# Replacements in an antibody Fv against primosomal replication protein N

The target is primosomal replication protein N from Pseudomonadota.

Target sequence: MNQEEAAENPNKFGEAGKAGENQFNLTAILVAKSILRYTPAGLPICEFELEHESEQLEASKPRMVKCTVSAVALGVAANQVNGLEVGSLKNWSGFIALRSHKSKSLRFHVCAVREC

Starting Fv, with heavy (H:) and light (L:) chains each numbered sequentially: VH: QVQLVESGGGVVRPGRSLRLSCAASGFTISSSDLNWVRQAPGKGLEWVAYILYALDGTYYRDSVKGRFTISRDDSKNTLYLQMNSLRTEDTAVYYCARTDLTYEYETGKYEYDVVWGLGTTVTVSS VL: DIVMTQSPLSLSVTPGEPASISCRSSQSLLNSDGINMLDWYLQKPGHSPQLLIYLASNRASGVPDRFSGSGSGTEYTLKISRVEAEDVGVYYCMQRLDAPLTFGQGTKLEIK

Folding the sequences together gives this model.
């Protein structure tokens, strides 16, 4: 995706390129994926859903966590996801963002997919 | 039927503003990537901007950055181009266009849904 | 910006004869999938552009089979096997590999 003008309008967290940490990592099963699409400028996009289940410690107490996460991948990552079978268990990494600036719903932008 | 219809063109002096509208029918713009393309009199086609549905992204040619704003109103099924600080070189017919490309893995086939509007004329002159 | 260069800029063709239009790009139009991100449009007199060929070689719906596209990387060709009167207009190649999207200068096809 073409990001415009970040270098011309540096943010208050730092000079060119520093926007703060946003790293999201999830072990999850691919449970659904969209048809592969392309932006007007030829960038592949794949939208998909991930299912996660784990046991986590929260305030020193164990709890079970189950969730489905809406995700999107662009470029090379989109092609990787497009080539995966539904049911694949992988380690997914990327960042989170709003689905749109008018939405309160989040979406996981997957940048890399690795074997577990 | 699938259709795009532009409106809002006219004759204005340099430095003024216009807002172009592109009304869609036969499909919902909320799931489409949309473009503005212009053509100066007697000249070729020139891309102006596009807006993505999936990522809420907007992109502009350099000569219009900071002056033009592409936007959409999904409740009205309408694409807009707000054109500020107009210059004589902005004189053109303005088209809106849908350009949705998909790949079907099972068949190995591409599908390209392309629709162009009829155009609306903008004339910037003193 | 990716520069698109068409040749020739004008054609005058006798009906029934073939026509060929070339398009060169200043850099490869292959995307990360190995797909040639080049489309061909026809703008008939008084009309908006219409898609003829997409991704270098795929004929758009409703386009007669006398139109074909070929090429890869930086060189692309549109061919009309037998020109008809309805083919009059200006032909544009357009790259969709990267923003800004750019068109060739156009090739005007006329009937002799």
């Amino acid at each position: 995706m073409n990001q415009e003008e970040a270098a011309e309008n540096p943010n208050k967290f730092g000079e060119a390129g520093k926007a703060g940490e946003n790293q999201f990592n999830l072990t999850a099963i691919l449970v659904a994926k969209s048809i592969l699409r392309y932006t007007p400028a030829g960038l592949p996009i794949c939208e998909f859903e991930l299912e996660h289940e784990s046991e986590q410690l929260e305030a020193s107490k164990p709890r079970m966590v189950k969730c489905t996460v809406s995700a999107v991948a662009l470029g090379v990552a989109a092609n990787q996801v497009n080539g995966l079978e539904v049911g694949s268990l992988k380690n997914w990494s990327g960042f989170i963002a709003l689905r749109s600036h008018k939405s309160k719903s989040l979406r996981f932008h997957v940048c890399a997919v690795r074997e577990c | 039927q699938v259709q795009l219809v532009e409106s809002g063109g006219g004759v204005v002096r340099p430095g003024r503003s216009l807002r172009l509208s592109c009304a869609a029918s036969g499909f919902t713009i909320s799931s489409s990537d949309l473009n503005w393309v212009r053509q100066a009199p007697g000249k070729g086609l020139e891309w102006v901007a596009y807006i993505l549905y999936a990522l809420d992204g907007t992109y502009y040619r350099d000569s219009v950055k900071g002056r033009f704003t592409i936007s959409r109103d999904d409740s009205k099924n309408t694409l807009y181009l707000q054109m500020n600080s107009l210059r004589t070189e902005d004189t053109a017919v303005y088209y809106c266009a849908r350009t949705d490309l998909t790949y079907e893995y099972e068949t190995g086939k591409y599908e390209y849904d392309v629709v162009w509007g009829l155009g609306t004329t903008v004339t910037v002159s003193s | 910006d990716i520069v698109m260069t068409q040749s020739p800029l004008s054609l005058s063709v006798t009906p029934g004869e073939p026509a060929s239009i070339s398009c060169r790009s200043s850099q490869s139009l292959l995307n990360s999938d190995g797909i040639n991100m080049l489309d061909w449009y026809l703008q008939k007199p008084g009309h908006s552009p219409q898609l003829l060929i997409y991704l270098a070689s795929n004929r758009a719906s409703g386009v007669p089979d006398r139109f074909s596209g070929s090429g890869s990387g930086t060189e692309y060709t549109l061919k009309i096997s037998r020109v008809e009167a309805e083919d009059v207009g200006v032909y544009y190649c357009m790259q969709r590999l990267d923003a800004p999207l750019t068109f060739g200068q156009g090739t005007k096809l006329e009937i002799k």

All structures are computed, and each change in binding reflects how a predictive model judges the interface, with nothing measured.

## 1. Position H:101

The first mutant changes L to F at position H:101 in CDR-H3, where leucine lies against target Y38 and shares a backbone hydrogen bond with it. It comes out far behind in the prediction, so the starting design remains the reference. No reliable binding pose emerges, possibly because the larger ring disturbs the backbone pairing.

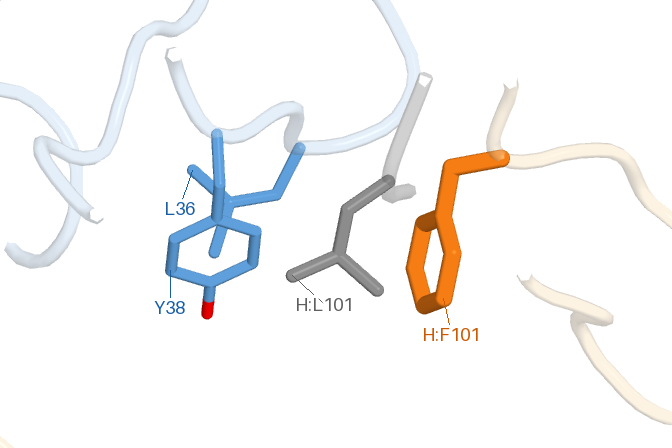
L to F at position H:101 is overlaid on the reference pose, with the old side chain gray, the new one orange and target L36 and Y38 blue. Each close-up shows one of several predicted models, with close polar atoms joined by dashes; a bond that most other predictions lack is treated as absent in the text.

## 2. Position H:55

In CDR-H2, L to W at position H:55 replaces a side chain resting on target L74. The modelled interaction is essentially unchanged, and the replacement is not kept. Tryptophan reaches target I45, V72, L74 and H109, while other contacts shift and H:Y53 loses its hydrogen bond to target R37. Covering more surface here apparently brings no net benefit.

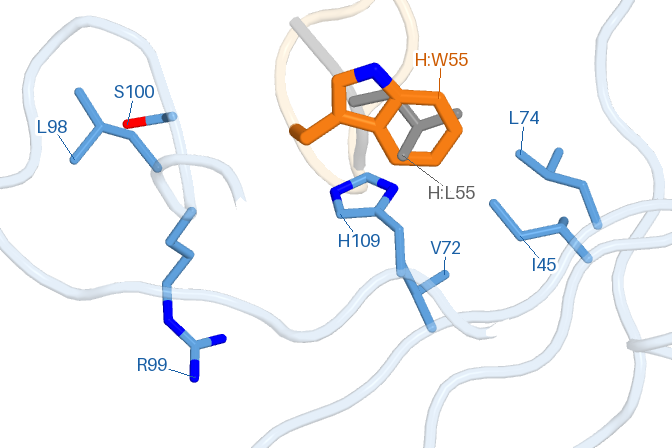
L to W at position H:55 is shown with target residues including I45, V72, L74 and H109.

## 3. Positions H:33 and H:56

This mutant combines D to V at position H:33 with D to Q at position H:56. H:D33 forms a salt bridge with target R37 and touches P40, while H:D56 contacts target S100 and hydrogen bonds to H101. The modelled interaction gets much weaker, and both replacements are dropped. The Fv cannot be placed with confidence. Lost polar contacts are a plausible cause, but either replacement could be responsible.

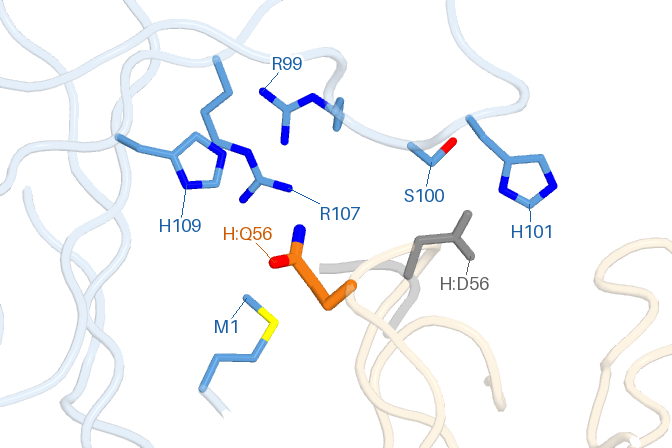
D to Q at position H:56 is overlaid on the reference pose near target R99, S100 and H101.

## 4. Position L:98

D to E at position L:98 lengthens a CDR-L3 residue that only grazes target A41. The mutant draws level in the prediction, and the reference stands. Glutamate remains just as peripheral, which probably explains the tolerance, although the salt bridge from H:D33 to target R37 disappears.

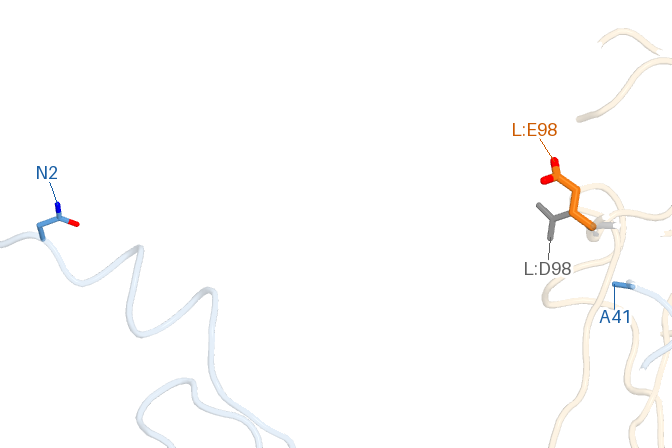
D to E at position L:98 appears with target N2 and A41.

## 5. Position H:101

L to T at position H:101 puts a small polar residue in place of the leucine on target Y38. In the prediction this mutant falls far behind, and it is discarded. As with phenylalanine, no dependable pose results, suggesting that the site needs both the shape and the hydrophobicity of leucine.

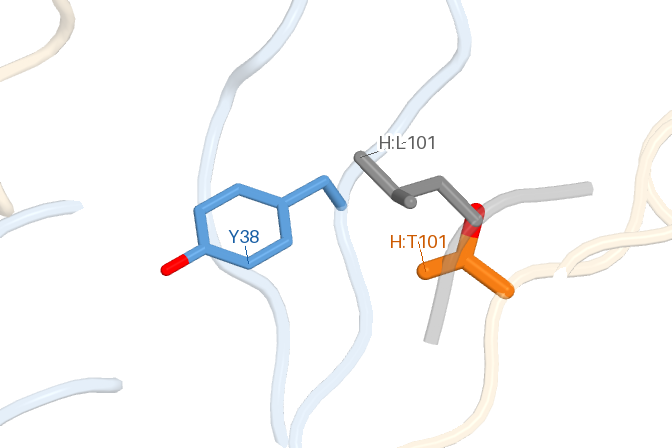
L to T at position H:101 is shown beside target Y38.

## 6. Position H:99

T to Y at position H:99 enlarges a CDR-H3 residue in marginal contact with target P40. The modelled interaction holds steady, leaving the reference in place. The ring gains no real contact, so it probably adds little, and the salt bridge from H:D33 to target R37 is again lost without evident cost.

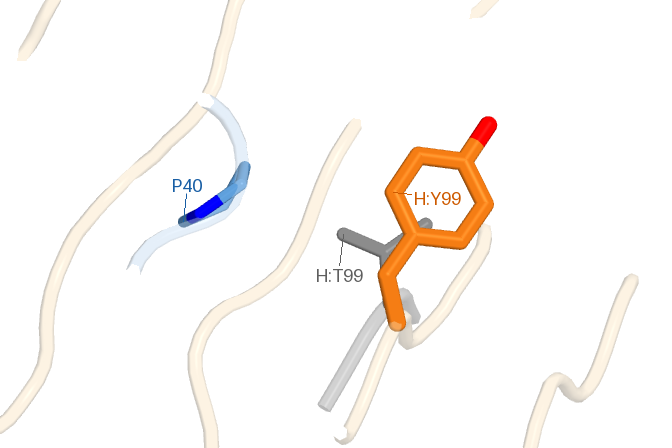
T to Y at position H:99 is shown near target P40.

## 7. Position L:37

In CDR-L1, M to F at position L:37 alters a residue lying against target Y38 and G42. The modelled interaction gets stronger, and this mutant becomes the reference. Phenylalanine touches the same residues, but its rigid ring may fit the tyrosine and the exposed glycine backbone better than flexible methionine does.

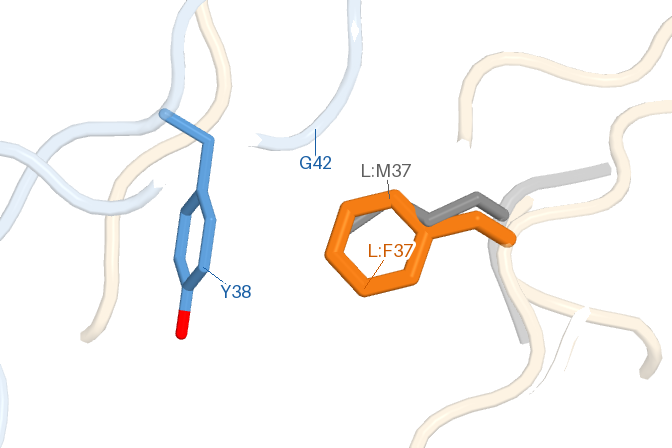
M to F at position L:37 appears with target Y38 and G42.

## 8. Positions H:55 and H:105

L to D at position H:55 accompanies Y to I at position H:105. In the reference, H:L55 rests on target V72 and L74, and H:Y105 skims target N82. The pair comes out ahead in the prediction, and both enter the reference.

H:I105 now sits against target N82, while H:D55 lightly touches target R99, S100 and R107. H:N35, H:Y53 and H:D56 lose some contact. Closer packing at H:105 or a negative charge near the arginines could explain the gain, but neither effect is isolated.

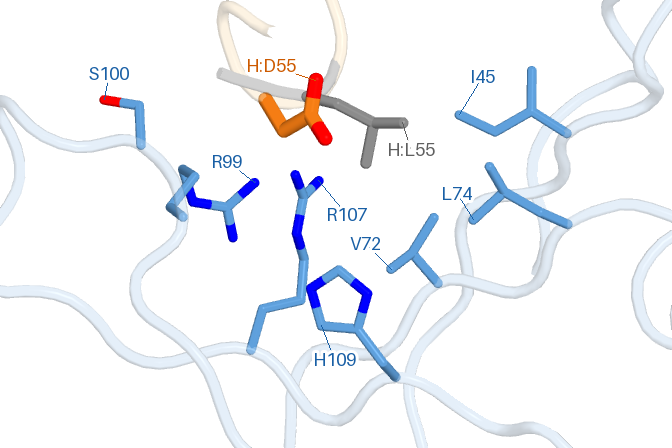
L to D at position H:55 is shown with target residues including V72, L74, R99, S100 and R107.

## 9. Positions L:96 and L:101

CDR-L3 receives R to N at position L:96 and L to V at position L:101. L:R96 lies on target P40 and hydrogen bonds to the backbone of T39, P40 and G42, while L:L101 covers target P40 and A41. The modelled interaction weakens sharply, and neither is kept.

L:N96 retains only the backbone bond to target G42, L:V101 touches only target A41, and L:D33 loses its bond to target N79. The shorter side chains probably enclose the target loop less well, though their separate effects are unknown.

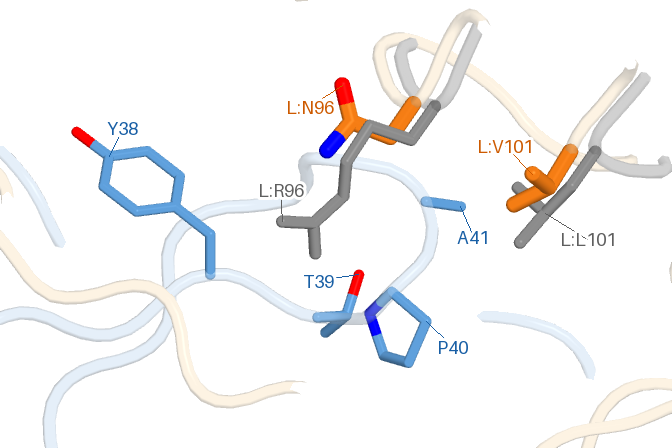
R to N at position L:96 and L to V at position L:101 appear with target Y38, T39, P40 and A41.

## 10. Position L:101

L to Y at position L:101 changes only the leucine covering target P40 and A41. The prediction puts this mutant far behind the reference, which is retained. No trustworthy pose is found, perhaps because tyrosine is too bulky for the space beside the loop.

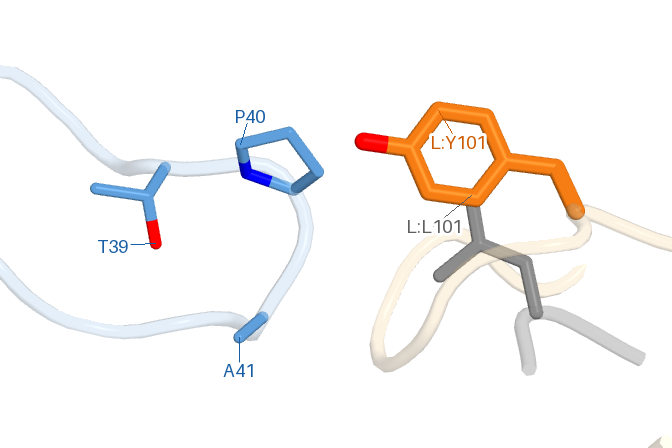
L to Y at position L:101 is shown with target T39, P40 and A41.

## 11. Positions H:53 and L:35

Y to G at position H:53 is paired with I to N at position L:35. H:Y53 lies against target R37 and E47 and hydrogen bonds to the latter, whereas L:I35 just brushes target Y38. The modelled interaction gets weaker, and the pair is set aside. Neither new residue keeps a consistent target contact. Removing the tyrosine seems the likelier cause, although this mutant cannot establish that.

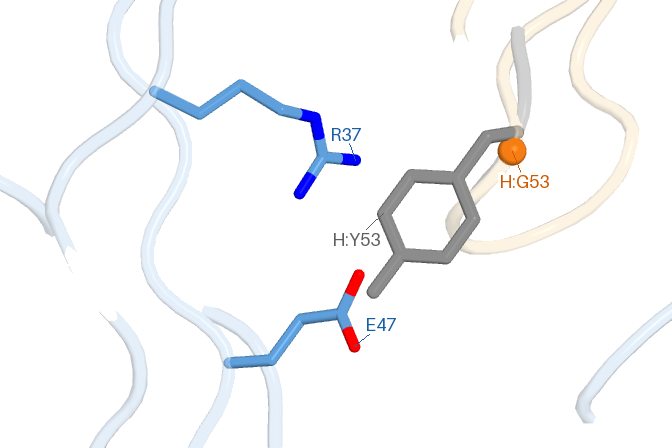
Y to G at position H:53 appears with target R37 and E47.

## 12. Positions H:33 and H:54

This mutant carries D to A at position H:33 and A to K at position H:54. In the reference, H:D33 touches target P40, and H:A54 makes a backbone hydrogen bond to target R107. The mutant trails by a wide margin in the prediction and is dropped.

H:A33 still touches target P40. H:K54 forms a salt bridge with target E47 but sits near positively charged R99. Meanwhile, H:Y53 loses its hydrogen bond to target E47, and H:D100 its salt bridge to target R37. Repulsion and a disrupted polar network may outweigh the new ion pair, with either replacement contributing.

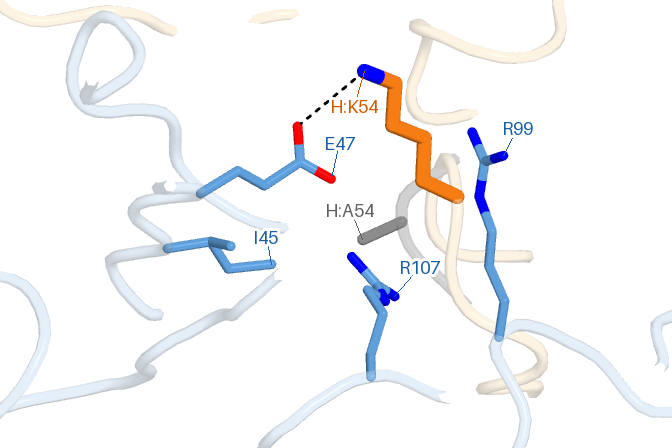
A to K at position H:54 is shown with target I45, E47, R99 and R107.

## 13. Position H:100

D to N at position H:100 neutralizes the CDR-H3 residue that forms a salt bridge with target R37. This mutant comes out behind in the prediction, so aspartate stays. Asparagine makes no lasting contact, and the hydrogen bonds from H:S31 to target R37 and from H:Y53 to target E47 vanish. Because the side chains are similar in size, charge is probably what matters.

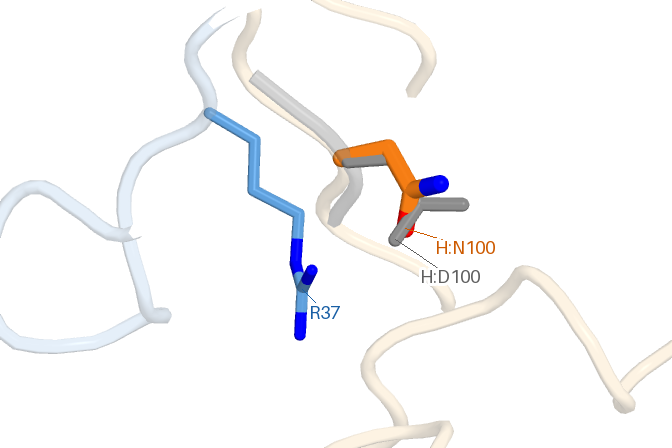
D to N at position H:100 appears beside target R37.

## 14. Position H:32

In CDR-H1, S to Y at position H:32 replaces a residue that scarcely reaches target R37. The modelled interaction strengthens, making this mutant the reference. Tyrosine makes equally little contact, and L:R96 loses its interactions with target T39 and P40. The contacts do not explain the gain.

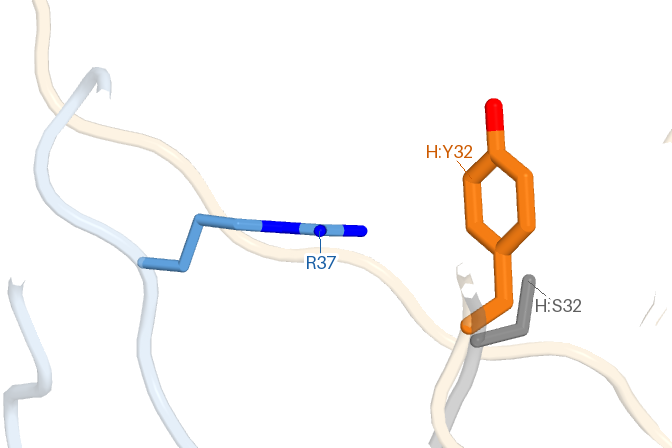
S to Y at position H:32 is shown near target R37.

## 15. Positions H:110 and L:35

Y to H at position H:110 comes with I to L at position L:35. H:Y110 rests on target Y38, while L:I35 has no persistent contact in this reference. The prediction shows little difference, and neither is carried forward. Both new residues touch target Y38, and histidine adds a hydrogen bond to it, perhaps only compensating for its smaller ring.

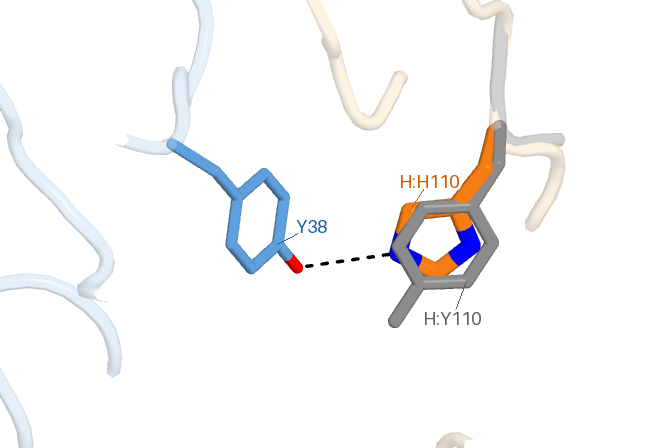
Y to H at position H:110 appears with target Y38.

## 16. Position L:97

L to F at position L:97 changes a CDR-L3 residue at the edge of target A41. The mutant is about even in the prediction, and the reference is unchanged. Although L:I35 gains contact with target Y38, the new ring hardly meets the target, which likely accounts for the result.

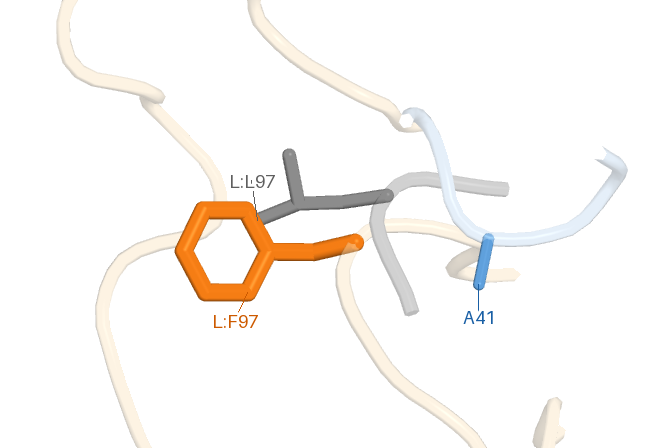
L to F at position L:97 is shown near target A41.

## The resulting design and what the predictions favor

Mutant 14 is the best overall, far ahead of the start in the prediction and with a confidently modelled interface. It carries S to Y at position H:32, L to D at position H:55, Y to I at position H:105 and M to F at position L:37.

Final sequence: VH: QVQLVESGGGVVRPGRSLRLSCAASGFTISSYDLNWVRQAPGKGLEWVAYILYADDGTYYRDSVKGRFTISRDDSKNTLYLQMNSLRTEDTAVYYCARTDLTYEIETGKYEYDVVWGLGTTVTVSS VL: DIVMTQSPLSLSVTPGEPASISCRSSQSLLNSDGINFLDWYLQKPGHSPQLLIYLASNRASGVPDRFSGSGSGTEYTLKISRVEAEDVGVYYCMQRLDAPLTFGQGTKLEIK

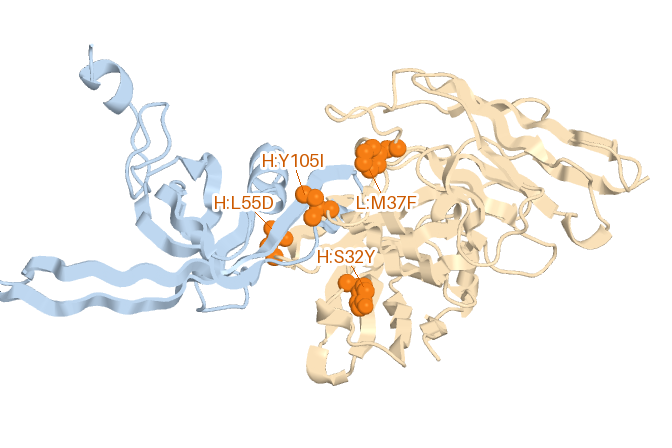
The final complex shows the target in pale blue and the Fv in pale orange, with side chains that differ from the start as orange spheres.

The predictions favor a binder fitted closely around target I35 to G42. H:L101, H:Y103 and L:R96 pair with its backbone, while H:Y50, H:L52 and L:L101 surround target P40. Beside target Y38, they prefer leucine at H:101 and phenylalanine at L:37. On the polar side, they favor an acid at H:100 for target R37 and, less certainly, tyrosine at H:53 for target E47. Aspartate at H:55 and isoleucine at H:105 are supported only as a pair, and tyrosine at H:32 is favored for no clear structural reason.

The predictions disfavor the aromatic replacements tried at H:101 and L:101, threonine at H:101 and loss of charge at H:100. Paired replacements also caution against shortening L:96 and L:101 together, removing the acids at H:33 and H:56 together, or combining lysine at H:54 with alanine at H:33. Extra contacts alone do not ensure stronger predicted binding.